# Designing a nanobody against a YCII-related protein

The target is a YCII-related domain-containing protein from Lactobacillales.

Target sequence: MNLFIATLKTQTRYTESEAFQQAKNIHADYYKALIPQGKFLMSGPALTEAGEFDGGIFVFRVESREVAKGIMAHDPLVQAGFSNYSLMEFNPILKHPALEAIFRIG

Starting nanobody, numbered sequentially: QVQLVETGGGLVQAGGSLRLSCAASGNISSILMRGWFRQAPGKQRELVAAIFRTGPTIYADSVKGRFTISRDNTKGSVYLQMNSLKPEDTAVYYCAARIEIGGVKLERYWGRGTQVTVSS

Computed backbone of the complex, before any changes:
């Protein structure tokens, strides 16, 4: 199992639209359904220096980059074309001891 | 690969109704989302309504409550029921599909469009 960090950025022209707000609710439900599967560790808003929403950050623990790409491809905001994502693999060499049990889940 | 064919456009009086249909053929099992977009002269193509394979729908604010998207999974068709039409709804309406390839890549396919004209 490897860690993957995804960023999700919404195209500016959509941020005020009603269709985007509807898709955000579907998007939230999509990730909530992933929590019991043990593949999704955490997510939250990325914020600008002024404290404004600047996309989302998602952390997965999955067996491959292909699985992580599949999760992001099925995100309702990506499907609808409102948002784009990037993905990077993360190897936590230095980490707080309290996180050791999380990374040993197999 | 997916082919999309729209039908049902035309000329209608304000307050009237039209129903657009979009038939899909080819690898329809790979479709994650289907929708309708529209483009008025001099404007960008914009989402009108979409339906996800998992069932949820989304609508542009300007059409919410007047338009209804639906599908027939057995025929691979998607429909747009347009009620209470306004001159502002005049546009070319395009059927669109979002397709997964290899489980990870998304591609978008378009129909050729159908004209909807709402006269006052």
């Amino acid at each position: 199992m490897n860690l993957f960090i995804a960023t999700l950025k919404t195209q500016t022209r959509y941020t005020e639209s009603e269709a985007f707000q509807q898709a955000k609710n579907i998007h939230a439900d999509y990730y909530k359904a992933l929590i019991p599967q043990g593949k999704f560790l955490m997510s939250g808003p990325a914020l600008t220096e002024a404290g404004e929403f600047d996309g989302g950050i998602f952390v997965f623990r999955v067996e491959s980059r292909e699985v992580a790409k599949g999760i992001m491809a099925h995100d309702p905001l990506v499907q609808a074309g409102f948002s784009n994502y990037s993905l990077m693999e993360f190897n936590p060499i230095l980490k707080h001891p309290a996180l050791e049990a999380i990374f040993r889940i197999g | 690969q997916v082919q999309l064919v729209e039908t049902g456009g035309g000329l209608v009086q304000a307050g009237g109704s039209l129903r657009l249909s979009c038939a899909a053929s080819g690898n329809i099992s790979s479709i994650l989302m289907r929708g309708w977009f529209r483009q008025a002269p001099g404007k960008q193509r914009e989402l009108v309504a979409a339906i996800f394979r998992t069932g949820p729908t989304i609508y542009a604010d300007s059409v919410k409550g007047r338009f209804t998207i639906s599908r027939d999974n057995t025929k691979g068709s998607v429909y747009l029921q347009m009620n209470s039409l306004k001159p502002e709804d005049t546009a070319v309406y395009y059927c669109a599909a979002r397709i997964e390839i290899g489980g990870v890549k998304l591609e978008r396919y378009w129909g050729r469009g159908t004209q909807v004209t709402v006269s006052s």

Every structure and outcome here comes from computational prediction, not laboratory measurement.

## 1. L32K/M33L

Problem: In the binder's CDR1, L32 rests against target H74 and Q79, and M33 against Q79 and A80. Should L32K/M33L be considered a gain-of-binding variant?

Solution: No, predicted binding falls sharply, with no reliable pose. Lysine's charge may suit this packing site poorly, though either replacement could be responsible.

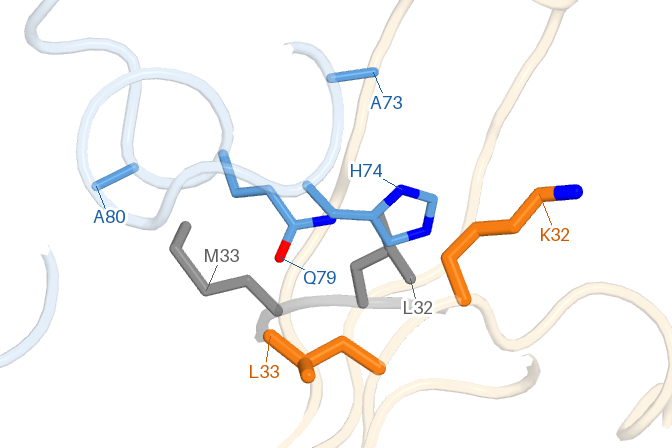
L32K/M33L near target H74, Q79 and A80, with old side chains gray, new ones orange and target residues blue. The close-ups each come from a single predicted structure, whose polar contacts are dashed; the text goes by what most predictions agree on, which may be fewer bonds.

## 2. M33L/V104N

Problem: Binder M33 contacts target Q79 and A80, while V104 in CDR3 meets target K69. Is M33L/V104N affinity-enhancing, affinity-reducing or affinity-neutral?

Solution: It is predicted to enhance affinity and becomes the parent, the design that further variants build on. L33 keeps methionine's contacts, suggesting that L32K caused the earlier loss. N104 touches target K69 and G70 and hydrogen-bonds to the E66 backbone, a plausible benefit of its amide.

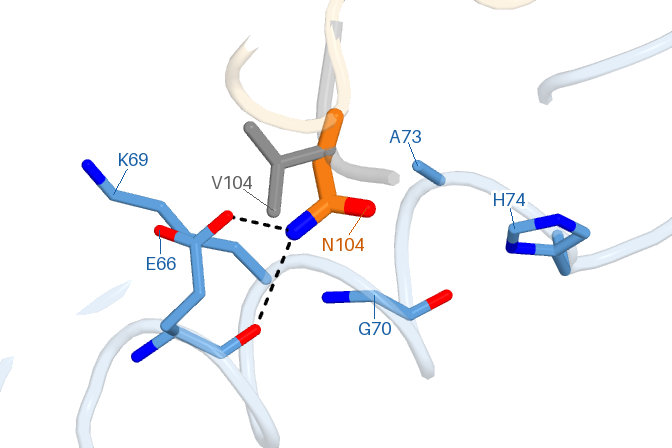
V104N beside target E66, K69 and G70.

## 3. T57D/R98Y

Problem: T57 in CDR2 grazes target Q22 and I26. R98 in CDR3 lies against target Q79 and hydrogen-bonds to the V78 and Q79 backbone. How does T57D/R98Y affect recognition?

Solution: Predicted recognition suffers greatly, leaving no dependable pose. Tyrosine probably cannot reproduce arginine's bonds to backbone carbonyls.

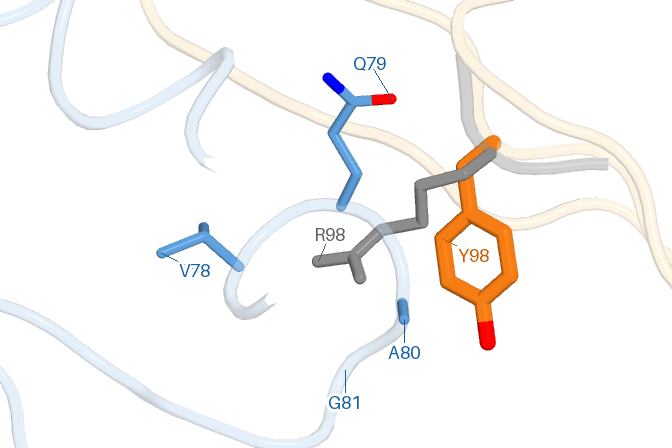
R98Y overlaid on the parent's pose, near target V78 and Q79.

## 4. L33Y/Y59F

Problem: Binder L33 touches target Q79 and A80, and Y59 in CDR2 makes a backbone hydrogen bond to target Q22. Does L33Y/Y59F gain binding?

Solution: No, modelled binding drops steeply and placement becomes uncertain. Phenylalanine retains the backbone groups at 59, so a bulky ring at 33 is the likelier cause.

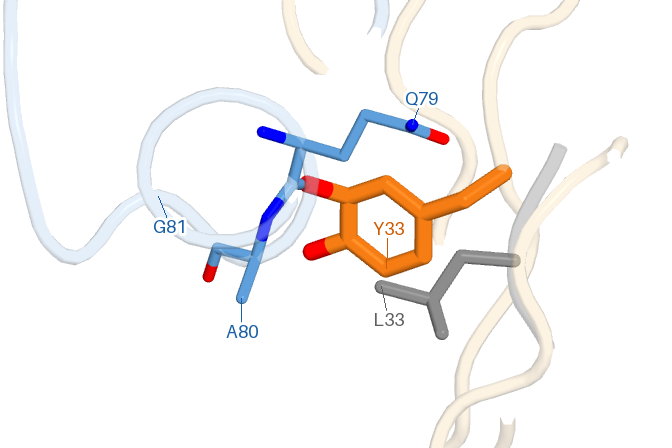
L33Y beside target Q79, A80 and G81.

## 5. T57D/I58N

Problem: In CDR2, T57 brushes target Q22 and I26, while I58 sits against Q22, A23 and F82. How would you categorise the effect of T57D/I58N on affinity?

Solution: Strongly affinity-reducing in the prediction, with no convincing pose. Polar asparagine may suit target A23 and F82 poorly, but T57D, shared with variant 3, is also suspect.

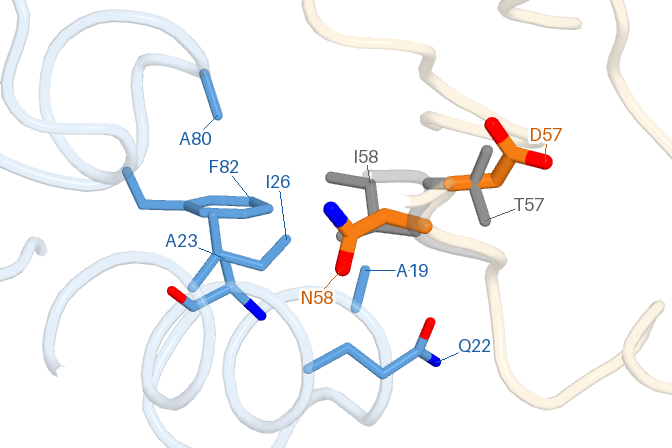
T57D/I58N overlaid on the parent's pose, near target Q22, A23 and F82.

## 6. I99V/E100L

Problem: In CDR3, I99 has no stable target contact, and E100 hydrogen-bonds to target H74. What does I99V/E100L do to recognition?

Solution: Predicted recognition improves, making this the parent. V99 still lacks steady contact, and L100 only skims target A73 and H74. Binder L106 gains packing against target A73 and Q79, while binder N104 loses its E66 bond and G70 contact, and binder R108 its bond to the target's A80 backbone. These mixed changes do not clearly explain the gain.

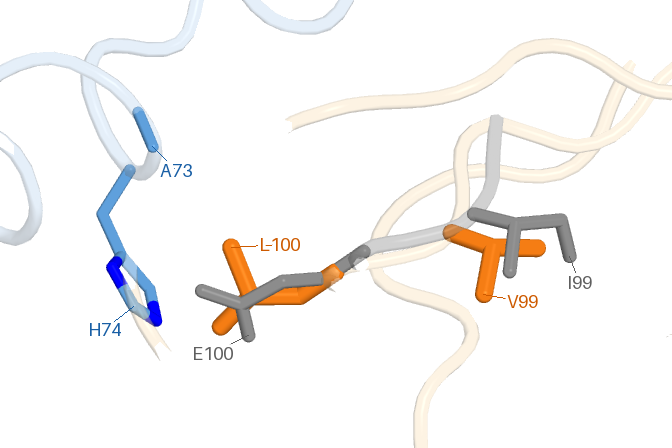
I99V/E100L with target A73 and H74.

## 7. L32A/F52Y

Problem: Binder L32 contacts target H74 and Q79, and F52 in CDR2 lies against target I26, P76 and Q79. Is L32A/F52Y a gain-of-binding variant?

Solution: No, it is predicted to lose binding. A32 gives up target H74, and Y52 gives up Q79. Y52 adds a hydrogen bond to the target's P76 backbone and binder L100 settles against A73 and H74, but these apparently cannot offset the lost packing.

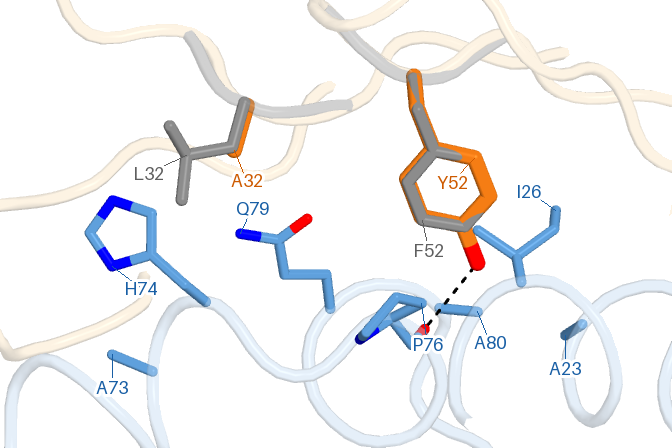
L32A/F52Y with target I26, H74, P76 and Q79.

## 8. L32D/F52Y

Problem: The parent's L32 and F52 both touch target Q79, with L32 also reaching H74. Does L32D/F52Y enhance, reduce or preserve affinity?

Solution: It greatly reduces predicted affinity, and no trustworthy pose emerges. Only position 32 differs from variant 7, so aspartate fares worse than alanine here, perhaps because its charge is costly to bury.

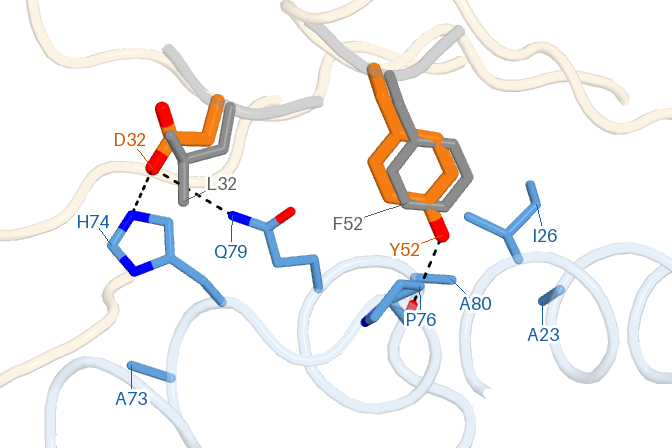
L32D/F52Y with target I26, H74, P76 and Q79.

## 9. F52P/L100P

Problem: Binder F52 covers target I26, P76 and Q79, while binder L100 lightly touches A73 and H74. How well does F52P/L100P recognise the target?

Solution: Far less well in the model, which cannot place it reliably. The replacements remove an aromatic surface, and either proline may distort the backbone.

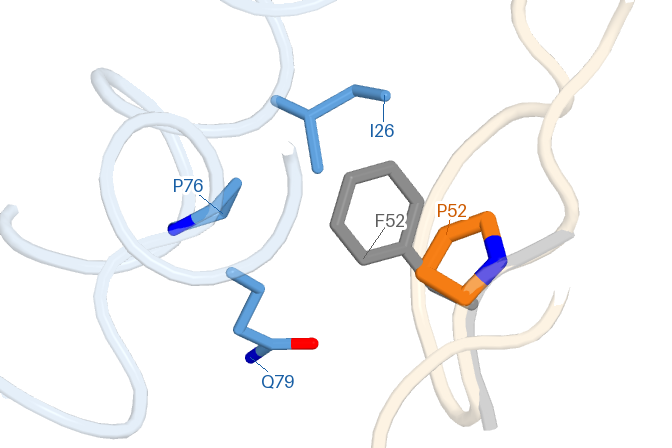
F52P overlaid on the parent's pose, near target I26, P76 and Q79.

## 10. L32Q/P56W

Problem: Binder L32 meets target H74 and Q79, and P56 in CDR2 meets target I26. Should L32Q/P56W count as a gain in binding?

Solution: No, the computed loss is large, with no settled pose. Glutamine may be too polar, or tryptophan too large for proline's place.

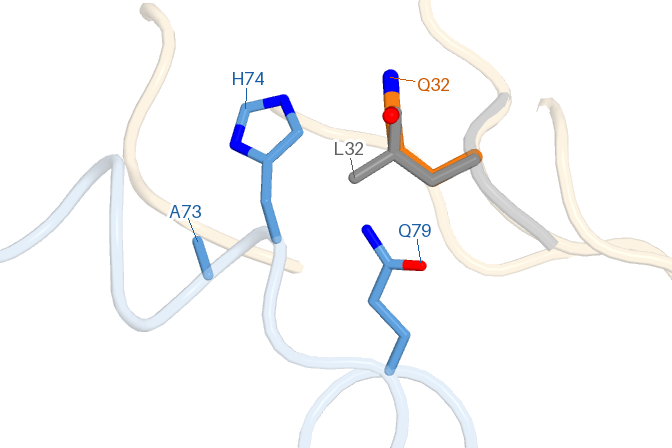
L32Q beside target A73, H74 and Q79.

## 11. L33R/L100V

Problem: Binder L33 rests on target Q79 and A80, while binder L100 grazes A73 and H74. Which affinity category fits L33R/L100V?

Solution: Predicted affinity is severely reduced, and the pose is uncertain. Because L100 makes little contact, the long, charged arginine at 33 seems the likelier cause.

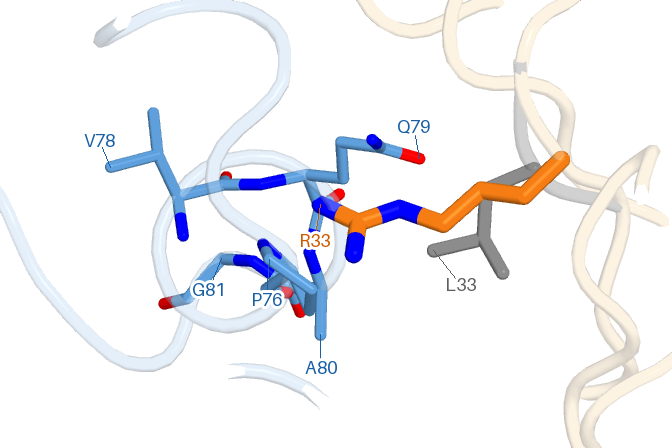
L33R overlaid on the parent's pose, near target Q79 and A80.

## 12. R98K/L106Q

Problem: In CDR3, R98 bonds to the backbone of target V78 and Q79, and L106 contacts target A73, V78 and Q79. What happens to recognition with R98K/L106Q?

Solution: Modelled recognition suffers badly, without a credible pose. Lysine keeps the charge but lacks arginine's branched hydrogen-bonding group, and glutamine makes a hydrophobic contact polar. Either could matter.

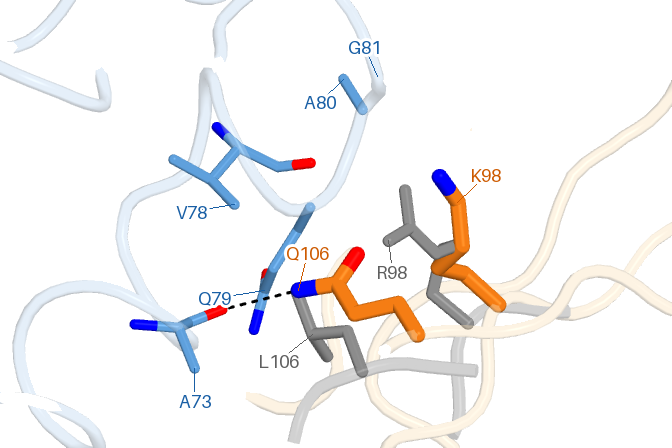
R98K/L106Q with target A73, V78 and Q79.

## 13. L33A/R108K

Problem: Binder L33 leans on target Q79 and A80, and R108 in CDR3 skims target A80 and G81. Would you expect L33A/R108K to gain binding?

Solution: Predicted binding is much weaker. A33 only brushes target Q79, and K108 has no lasting contact. Alanine is probably too short to fill leucine's space.

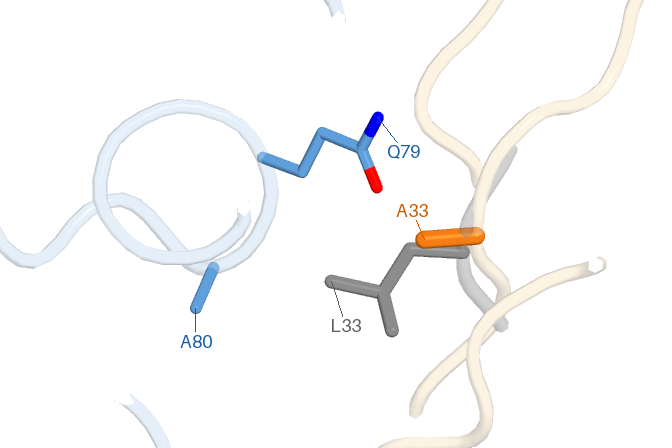
L33A beside target Q79 and A80.

## 14. K105E/R108W

Problem: In CDR3, K105 has no steady target partner, and R108 just reaches target A80 and G81. Is K105E/R108W enhancing, reducing or neutral for affinity?

Solution: It enhances predicted affinity and becomes the parent. E105 forms a salt bridge with target K69, and W108 lies against target A80. Binder G103 adds a backbone hydrogen bond to K69, and binder N104 regains its E66 bond and G70 contact, though binder L106 loses Q79. Charge pairing and tryptophan's broad surface may both help.

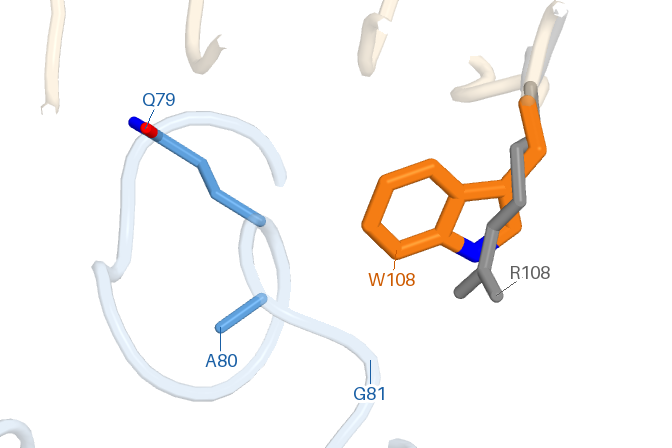
R108W beside target Q79, A80 and G81.

## 15. L32T/W108R

Problem: Binder L32 touches target H74 and Q79, and binder W108 touches A80. How does L32T/W108R change recognition?

Solution: Predicted recognition suffers greatly. T32 merely grazes target Q79, as R108 does A80 and G81. Binder G103 and N104 lose their recent gains, although binder L100 picks up target H74 and L106 picks up Q79. Looser packing at both replaced positions probably contributes.

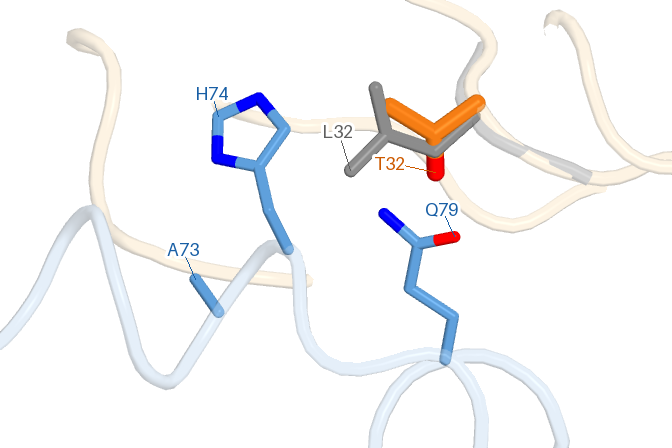
L32T beside target A73, H74 and Q79.

## 16. L33I/R98I

Problem: Binder L33 contacts target Q79 and A80, and binder R98 bonds to the V78 and Q79 backbone. Does L33I/R98I qualify as a gain-of-binding variant?

Solution: No, computed binding falls sharply, with no reliable placement. Isoleucine's side chain cannot donate hydrogen bonds at 98, and its branching may fit poorly at 33.

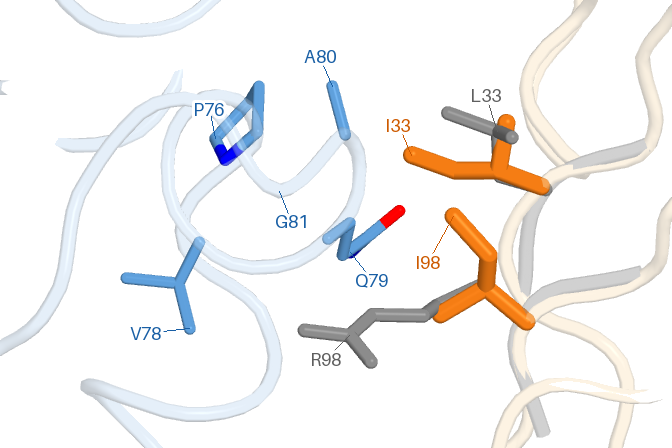
L33I/R98I overlaid on the parent's pose, near target V78, Q79 and A80.

## What the target wants

The best design is variant 14, carrying M33L/I99V/E100L/V104N/K105E/R108W. It is predicted to bind far better than the start, with a confidently modelled interface.

Final sequence: QVQLVETGGGLVQAGGSLRLSCAASGNISSILLRGWFRQAPGKQRELVAAIFRTGPTIYADSVKGRFTISRDNTKGSVYLQMNSLKPEDTAVYYCAARVLIGGNELEWYWGRGTQVTVSS

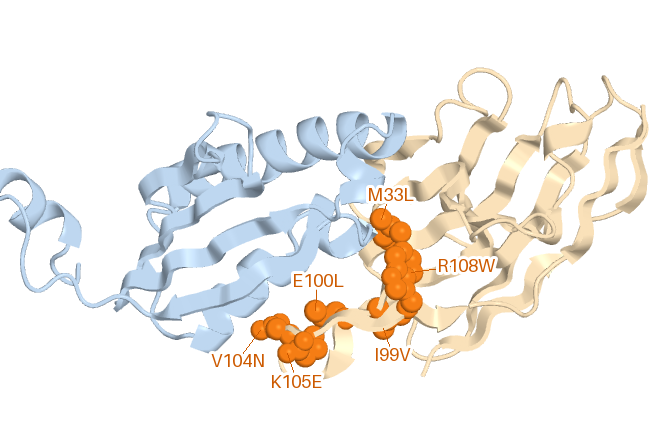
The final complex, with the target pale blue, the binder pale orange and side chains that differ from the start as orange spheres.

The predictions favor hydrophobic packing along target A73 to A80, supplied by binder L32, L33, F52, L106 and W108, with R98 donating hydrogen bonds to the target backbone. Nonpolar binder L47, P56 and I58 cover the patch around target A23, I26 and F82, while binder Y59 bonds through its backbone to target Q22 and binder K64 pairs with target E18. Near target E66 and K69, the favored binder side chains are polar: an amide at 104 and an acid at 105.

The predictions discourage small, polar or charged residues at binder position 32, major size changes at 33, and replacing R98. Variants that put polar residues at 58 or 106, or prolines at 52 and 100, also fare poorly. Because replacements come in pairs, most of these individual preferences remain inferences.